Designing a minibinder against a Fluviicola DUF4625 protein

The binder covers a patch of strands and loops on a DUF4625 domain-containing protein from Fluviicola, where threonines and other polar residues mix with hydrophobic side chains. It is a helical protein of 76 residues and meets this surface with its second and third helices. All structures here are computed, and every verdict on binding comes from a prediction, not a measurement.

Target sequence: MRTFFITTILVSSLSFTACKKEKKTEEESEHEHTTALITITSPNENDTIQGDFVVTGSITGTDNLHGYQITVTNTLNDSIVYQNEVHDHLADFTINQAVAQPYTTFTPLKLEVVVALDHDGNKENKVVHFVVH

Starting binder: SPELAEEIVSFFERLEERGLSREFIAVLRYLLARFMENASPERRELLIRVAESILPDDPEDLDRFLRIIERIAERA

In silico complex, binder last:
């Protein structure tokens, strides 16, 4: 009974200490989740743009990011106007992407930037809705 | 509101009868739907800007559209 209580307390203490150490290390690794700030300086939400345009902005990660995707779609018919992927492992990206668009009439577009935060499928995104003509 | 929905349908049917292009009608419907989802001043301004550029020169069409926008904003 006495040895069982001491063994239970020691096992519980070791389990809590190992769990806390493993949890703290894992939590610091897991809970130090990489995050990203996606800033789009152009186009802005509800902009009207004549002709071709340039997507400008930046991505700033708290650690190395695992790349990003830019997609521009026509929201009337879901056709892809532009799409590209960047597969670099960097903490910072500059976005300066020229986009040609074929429209001669007012056309609503959606810009989406998706950032891969890690190898585990965690992502962040930014969406901008605007009109071209 | 069923009354507002009927007014919106009627407005676009009139534009079709007047021969406004399918592309122009589609973008106005899209931007109007976005304004109905979130009646922000920015979405209102974009919607009016596009409407002024593409609606027929008949002032009744613009006036009717502006009343629809106002009714949507009042619900928000």
């Amino acid at each position: 009974m006495r040895t069982f209580f001491i063994t239970t307390i020691l096992v519980s203490s070791l389990s809590f200490t190992a769990c806390k150490k493993e949890k703290k290390t894992e939590e610091e690794s897991e809970h130090e989740h990489t995050t990203a700030l996606i800033t789009i300086t152009s186009p802005n939400e509800n902009d009207t743009i004549q002709g071709d345009f340039v997507v400008t902005g930046s991505i700033t990660g708290t650690d190395n990011l695992h790349g990003y995707q830019i997609t521009v779609t026509n929201t009337l018919n879901d056709s892809i106007v532009y799409q590209n992927e960047v597969h670099d492992h960097l903490a910072d990206f500059t976005i300066n992407q020229a986009v040609a668009q074929p429209y001669t009439t007012f056309t609503p577009l959606k810009l989406e930037v998706v950032v891969a935060l890690d190898h585990d499928g965690n992502k962040e995104n930014k969406v901008v809705h605007f009109v071209v003509h | 509101s069923p009354e507002l929905a009927e007014e919106i349908v009627s407005f676009f049917e009139r534009l079709e009868e007047r021969g406004l292009s399918r592309e122009f009608i589609a973008v106005l419907r899209y931007l109007l739907a976005r304004f109905m989802e979130n009646a922000s001043p920015e979405r209102r301004e974009l919607l009016i800007r596009v409407a002024e550029s593409i609606l027929p020169d008949d002032p009744e069409d613009l006036d009717r559209f502006l009343r629809i926008i106002e009714r949507i904003a009042e619900r928000a």

The first trial changes R to W at position 49, where the binder's arginine in helix 3 hydrogen bonds to the target's T48. The substitution greatly weakens predicted affinity. No reliable complex emerges, perhaps because a bulky, rigid ring suits this polar spot poorly.

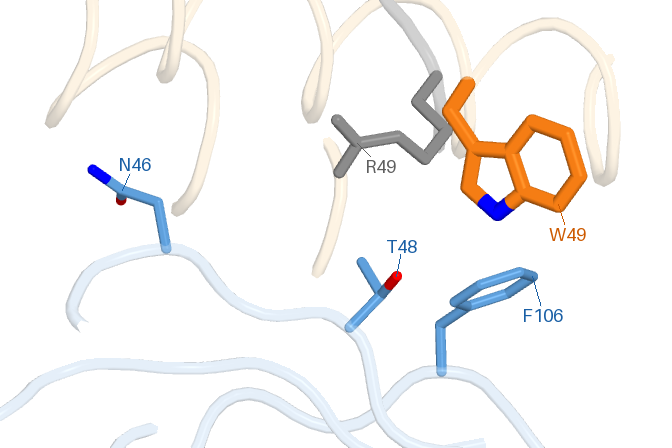
R to W at position 49 near target N46, T48 and F106, with the old side chain gray, the new one orange and target residues blue. Dashes in these pictures mark polar contacts in a single prediction; the text follows the consensus of the predictions, so the two can differ.

Next comes V to T at position 27, in helix 2, where valine rests against the target's F106 and P108. Against the starting design, this variant wins on predicted affinity. Threonine has nearly the same branched shape and keeps both contacts, while its hydroxyl adds a hydrogen bond to the F106 backbone, a possible source of the gain. This becomes the working design.

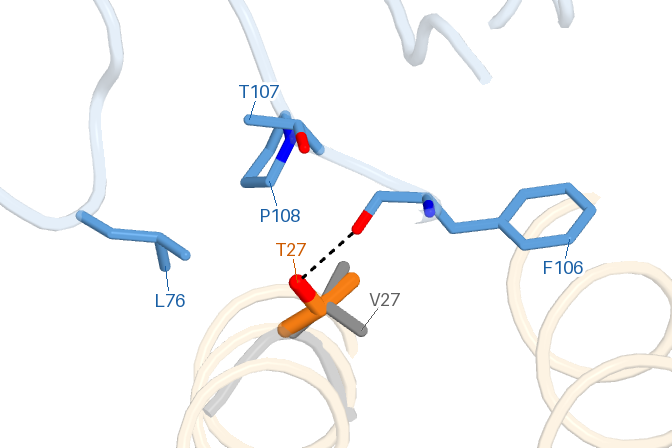
V to T at position 27, with target L76, F106, T107 and P108.

The third trial puts R to T at position 43, a helix 3 residue that only grazes the target's N46. The modelled hold on the target loosens sharply. The variant has no trustworthy placement, and so faint a contact does not explain why.

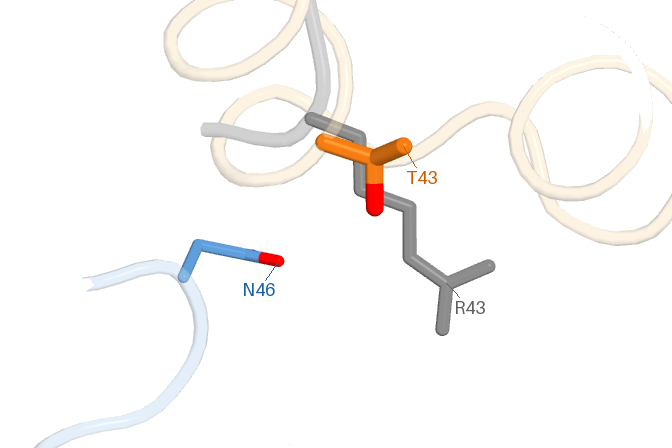
R to T at position 43, beside target N46.

Its neighbor, also just brushing target N46, changes from E to G at position 42. Predicted affinity improves, and G42 joins T27 in the working design. The contact remains marginal, so any benefit is probably indirect: glycine may let this end of helix 3 settle differently.

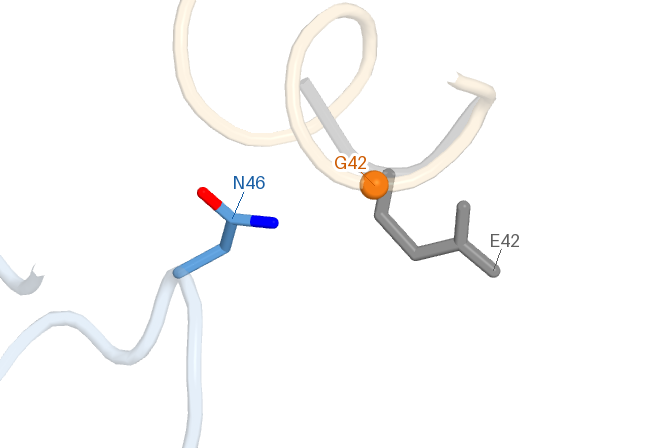
E to G at position 42, beside target N46.

In helix 2, E to Q at position 23 replaces a glutamate that skims the target's T105. The variant roughly ties with the working design on predicted affinity and is not kept. Glutamine does hydrogen bond to target T105 and T107, but exposed bonds like these may offer little over bonds to water.

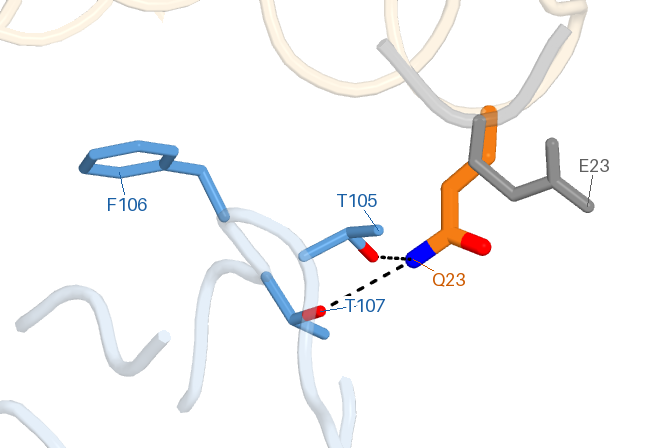
E to Q at position 23, with target T105, F106 and T107.

R to T at position 43 returns, now alongside G42, with the arginine still at the fringe of target N46. The predicted hold loosens. Threonine grazes N46 too, and binder R49 gains a hydrogen bond to that residue's backbone, but binder R34 loses one it has by now formed with target H129. That loss may contribute, and threonine's modest liking for helices could matter in both attempts.

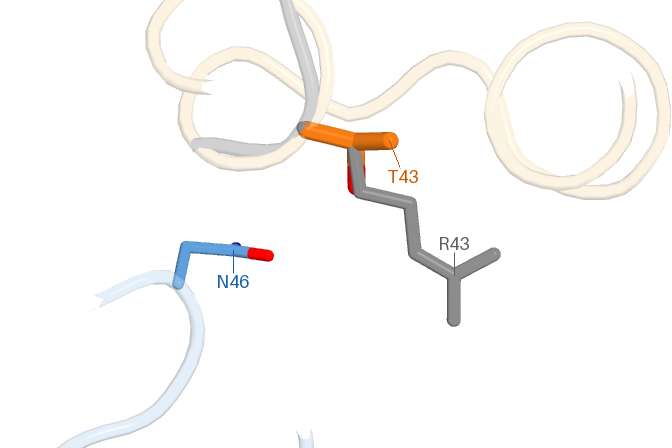
R to T at position 43 in the G42 background, beside target N46.

Over in helix 1, S to R at position 10 alters a residue with no lasting target contact. Predicted affinity stays about where it is, and serine remains. Arginine makes no steady contact either. The bond from binder R49 to the target's N46 backbone reappears, apparently to little effect.

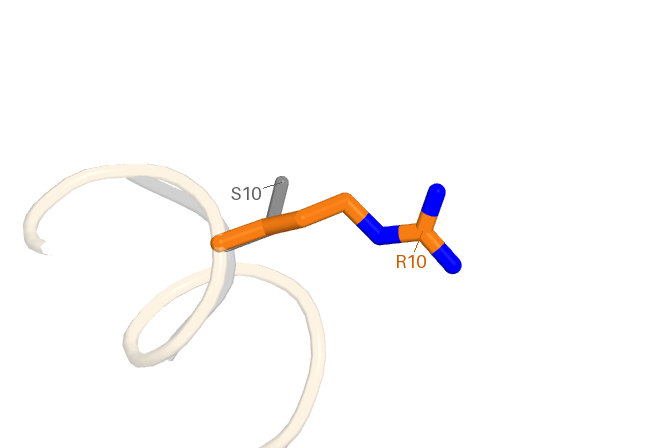
S to R at position 10, with no target residue near enough to draw.

The eighth trial is R to E at position 49, reversing the charge of the residue bonded to target T48. The variant comes out about level in predicted affinity, so arginine stays. Glutamate also hydrogen bonds to T48 and lies against it. A threonine hydroxyl can donate or accept, which may explain why flexible polar residues of either charge fit where tryptophan does not.

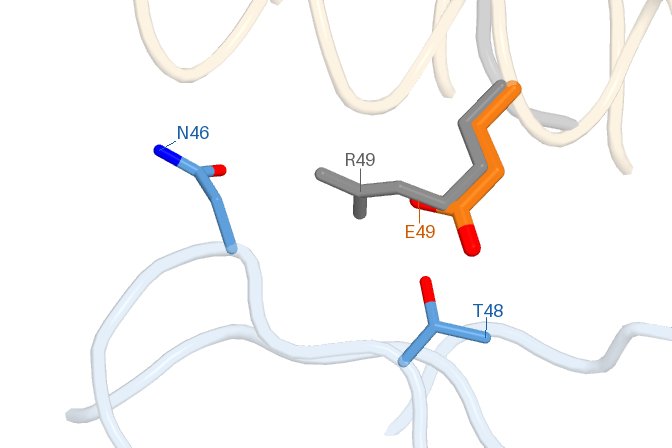
R to E at position 49, with target N46 and T48.

R to K at position 34 changes a helix 2 arginine that forms a salt bridge with target E45 and both leans on and hydrogen bonds to H129. The computed hold becomes far looser, with no dependable complex. Lysine keeps the charge but lacks the flat guanidinium group, which probably lets arginine engage both partners at once.

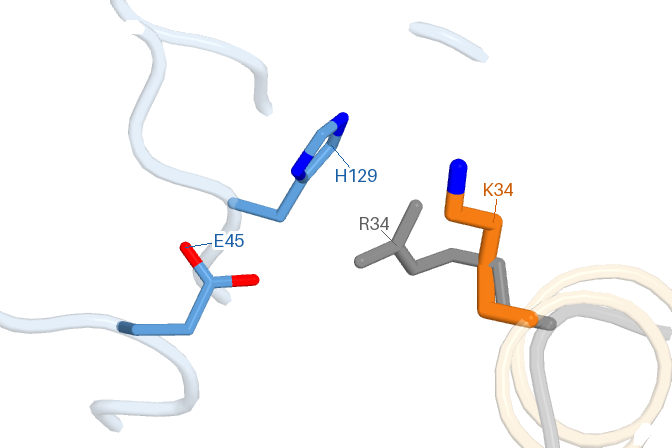
R to K at position 34, with target E45 and H129.

Then comes T to S at position 27, where threonine bonds to the target's F106 backbone and nestles against F106 and P108. Predicted affinity drops steeply, and no convincing binding mode is found. Serine retains the hydroxyl and lacks only a methyl group, suggesting that branched packing is what this site depends on.

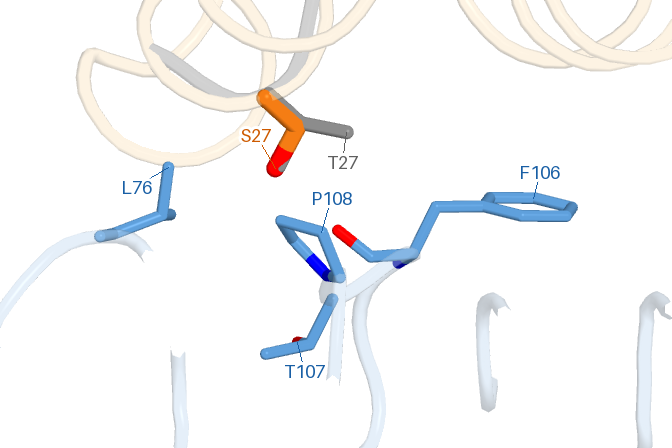
T to S at position 27, the variant overlaid on the earlier design's pose, with target L76, F106, T107 and P108.

With A to K at position 26, a long side chain replaces a helix 2 alanine that touches target L76. The two designs are about even in predicted affinity, and alanine is retained. Lysine also contacts L76, presumably through its hydrocarbon stem, leaving its charge in water.

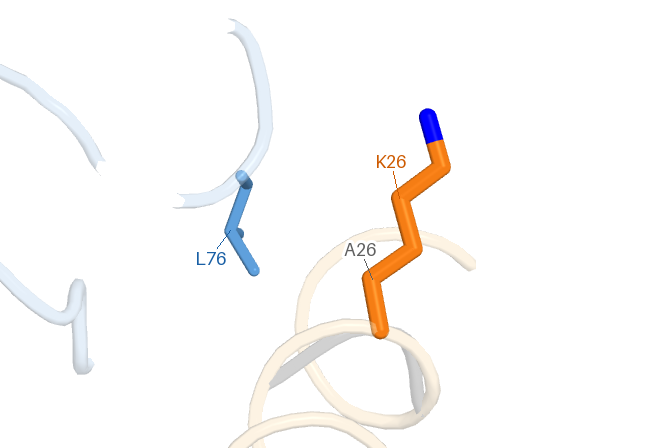
A to K at position 26, beside target L76.

I to M at position 54 swaps one of the helix 3 residues lying against target F106. The modelled hold is essentially unchanged, and the substitution is not adopted. Methionine meets the same ring, so either hydrophobic shape seems adequate.

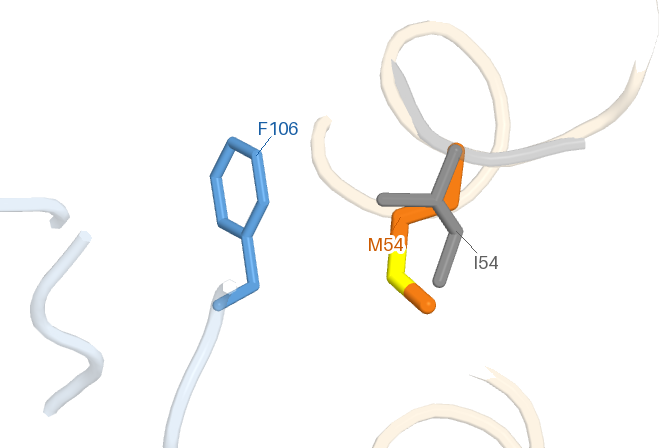
I to M at position 54 beside target F106, with the old binder overlaid on the new pose.

L to I at position 46 changes a binder leucine that sits against the target's N46 and V131. Predicted affinity weakens severely, and the binder has no reliable placement. The two side chains are isomers, but isoleucine branches closer to the backbone, which may spoil a snug fit.

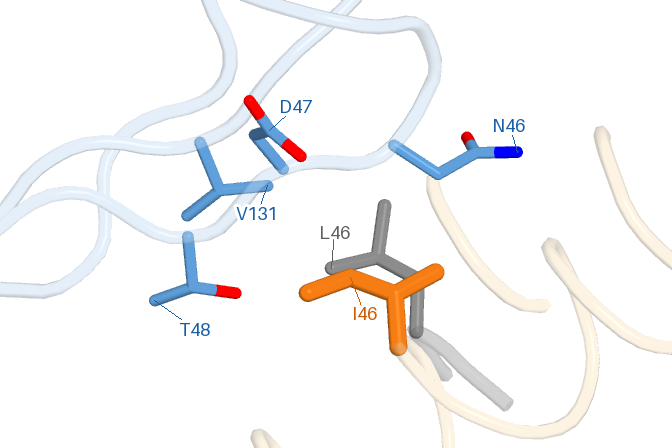
L to I at position 46, with target N46, D47, T48 and V131.

T to V at position 27 restores the original residue, removing the threonine that packs with target F106 and P108 and bonds to the F106 backbone. The variant roughly ties on predicted affinity, and T27 stays. Valine keeps only the P108 contact. Threonine's earlier advantage does not show with G42 present, so its hydrogen bond looks less important than the branched shape it shares with valine.

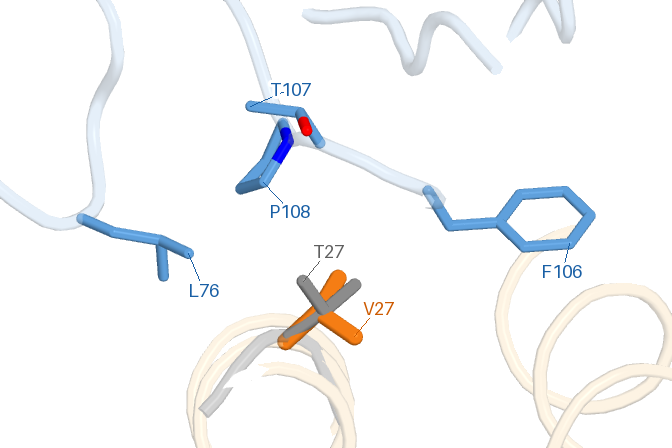
T to V at position 27, with target L76, F106, T107 and P108.

G to Q at position 42 gives a side chain back to the glycine at the edge of target N46. The predicted hold loosens. Glutamine barely reaches N46, and the hydrogen bond between binder R34 and target H129 disappears. Since glycine outdoes both glutamate and this neutral counterpart, size or backbone freedom probably matters more than charge.

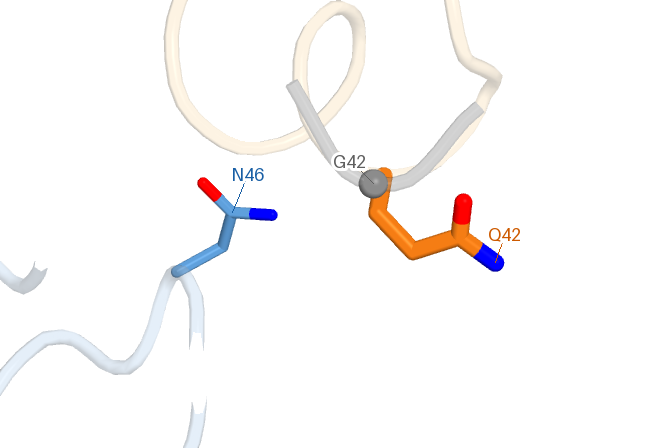
G to Q at position 42, beside target N46.

Y to Q at position 30 replaces a helix 2 tyrosine that hydrogen bonds to target T75 and rests across T75, L76 and P108. Predicted affinity falls a long way, with no credible complex. Glutamine can form hydrogen bonds, but it likely cannot replace the ring's broad packing surface.

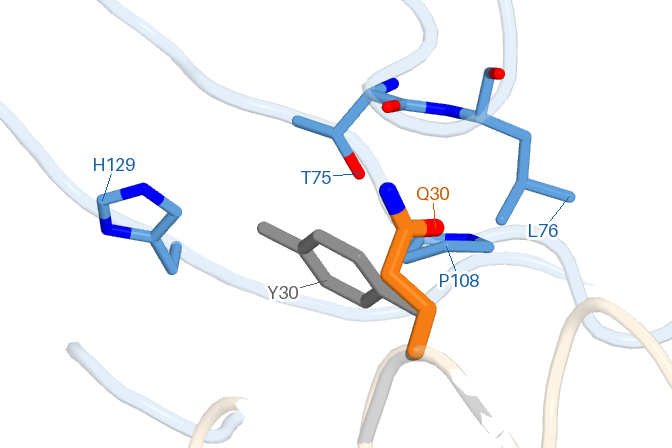
Y to Q at position 30, the variant overlaid on the earlier design's pose, with target T75, L76, P108 and H129.

F to D at position 24 changes a helix 2 phenylalanine lying against target T105. The variant beats the working design on predicted affinity and is kept. Aspartate scarcely touches T105, so contacts do not explain the gain. A small polar residue may suit this edge better, and aspartate often stabilizes the start of a helix.

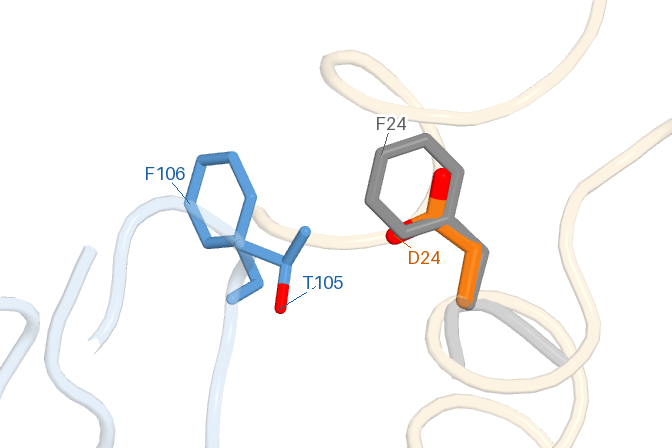
F to D at position 24, with target T105 and F106.

The best design overall carries three substitutions: F to D at position 24, V to T at position 27 and E to G at position 42. Its predicted affinity is far better than that of the start, and its interface is modelled with confidence.

Final binder: SPELAEEIVSFFERLEERGLSREDIATLRYLLARFMENASPGRRELLIRVAESILPDDPEDLDRFLRIIERIAERA

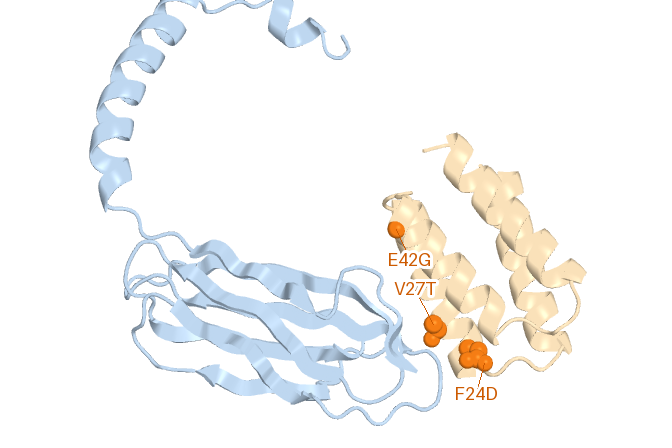
The final complex, with the target pale blue, the binder pale orange and side chains that differ from the start as orange spheres.

The predictions favor a binder with closely fitted packing and a well-placed arginine. Binder position 27 wants a small branched residue, threonine or valine, by target P108. Position 30 favors tyrosine across T75, L76 and P108, position 34 arginine for E45 and H129, and position 46 leucine against N46 and V131. Binder L31, V50 and S53, never varied here, add cover over target V131 and F106, while position 54 accepts isoleucine or methionine.

Around that core, the predictions prefer aspartate at binder position 24, glycine at 42, arginine at 43 and a flexible polar partner for target T48 at 49, with some freedom at 10, 23 and 26. They disfavor tryptophan at 49, threonine at 43, long side chains at 42 and loss of the ring at 30. They also warn against swaps that look conservative: serine at 27, lysine at 34 and isoleucine at 46.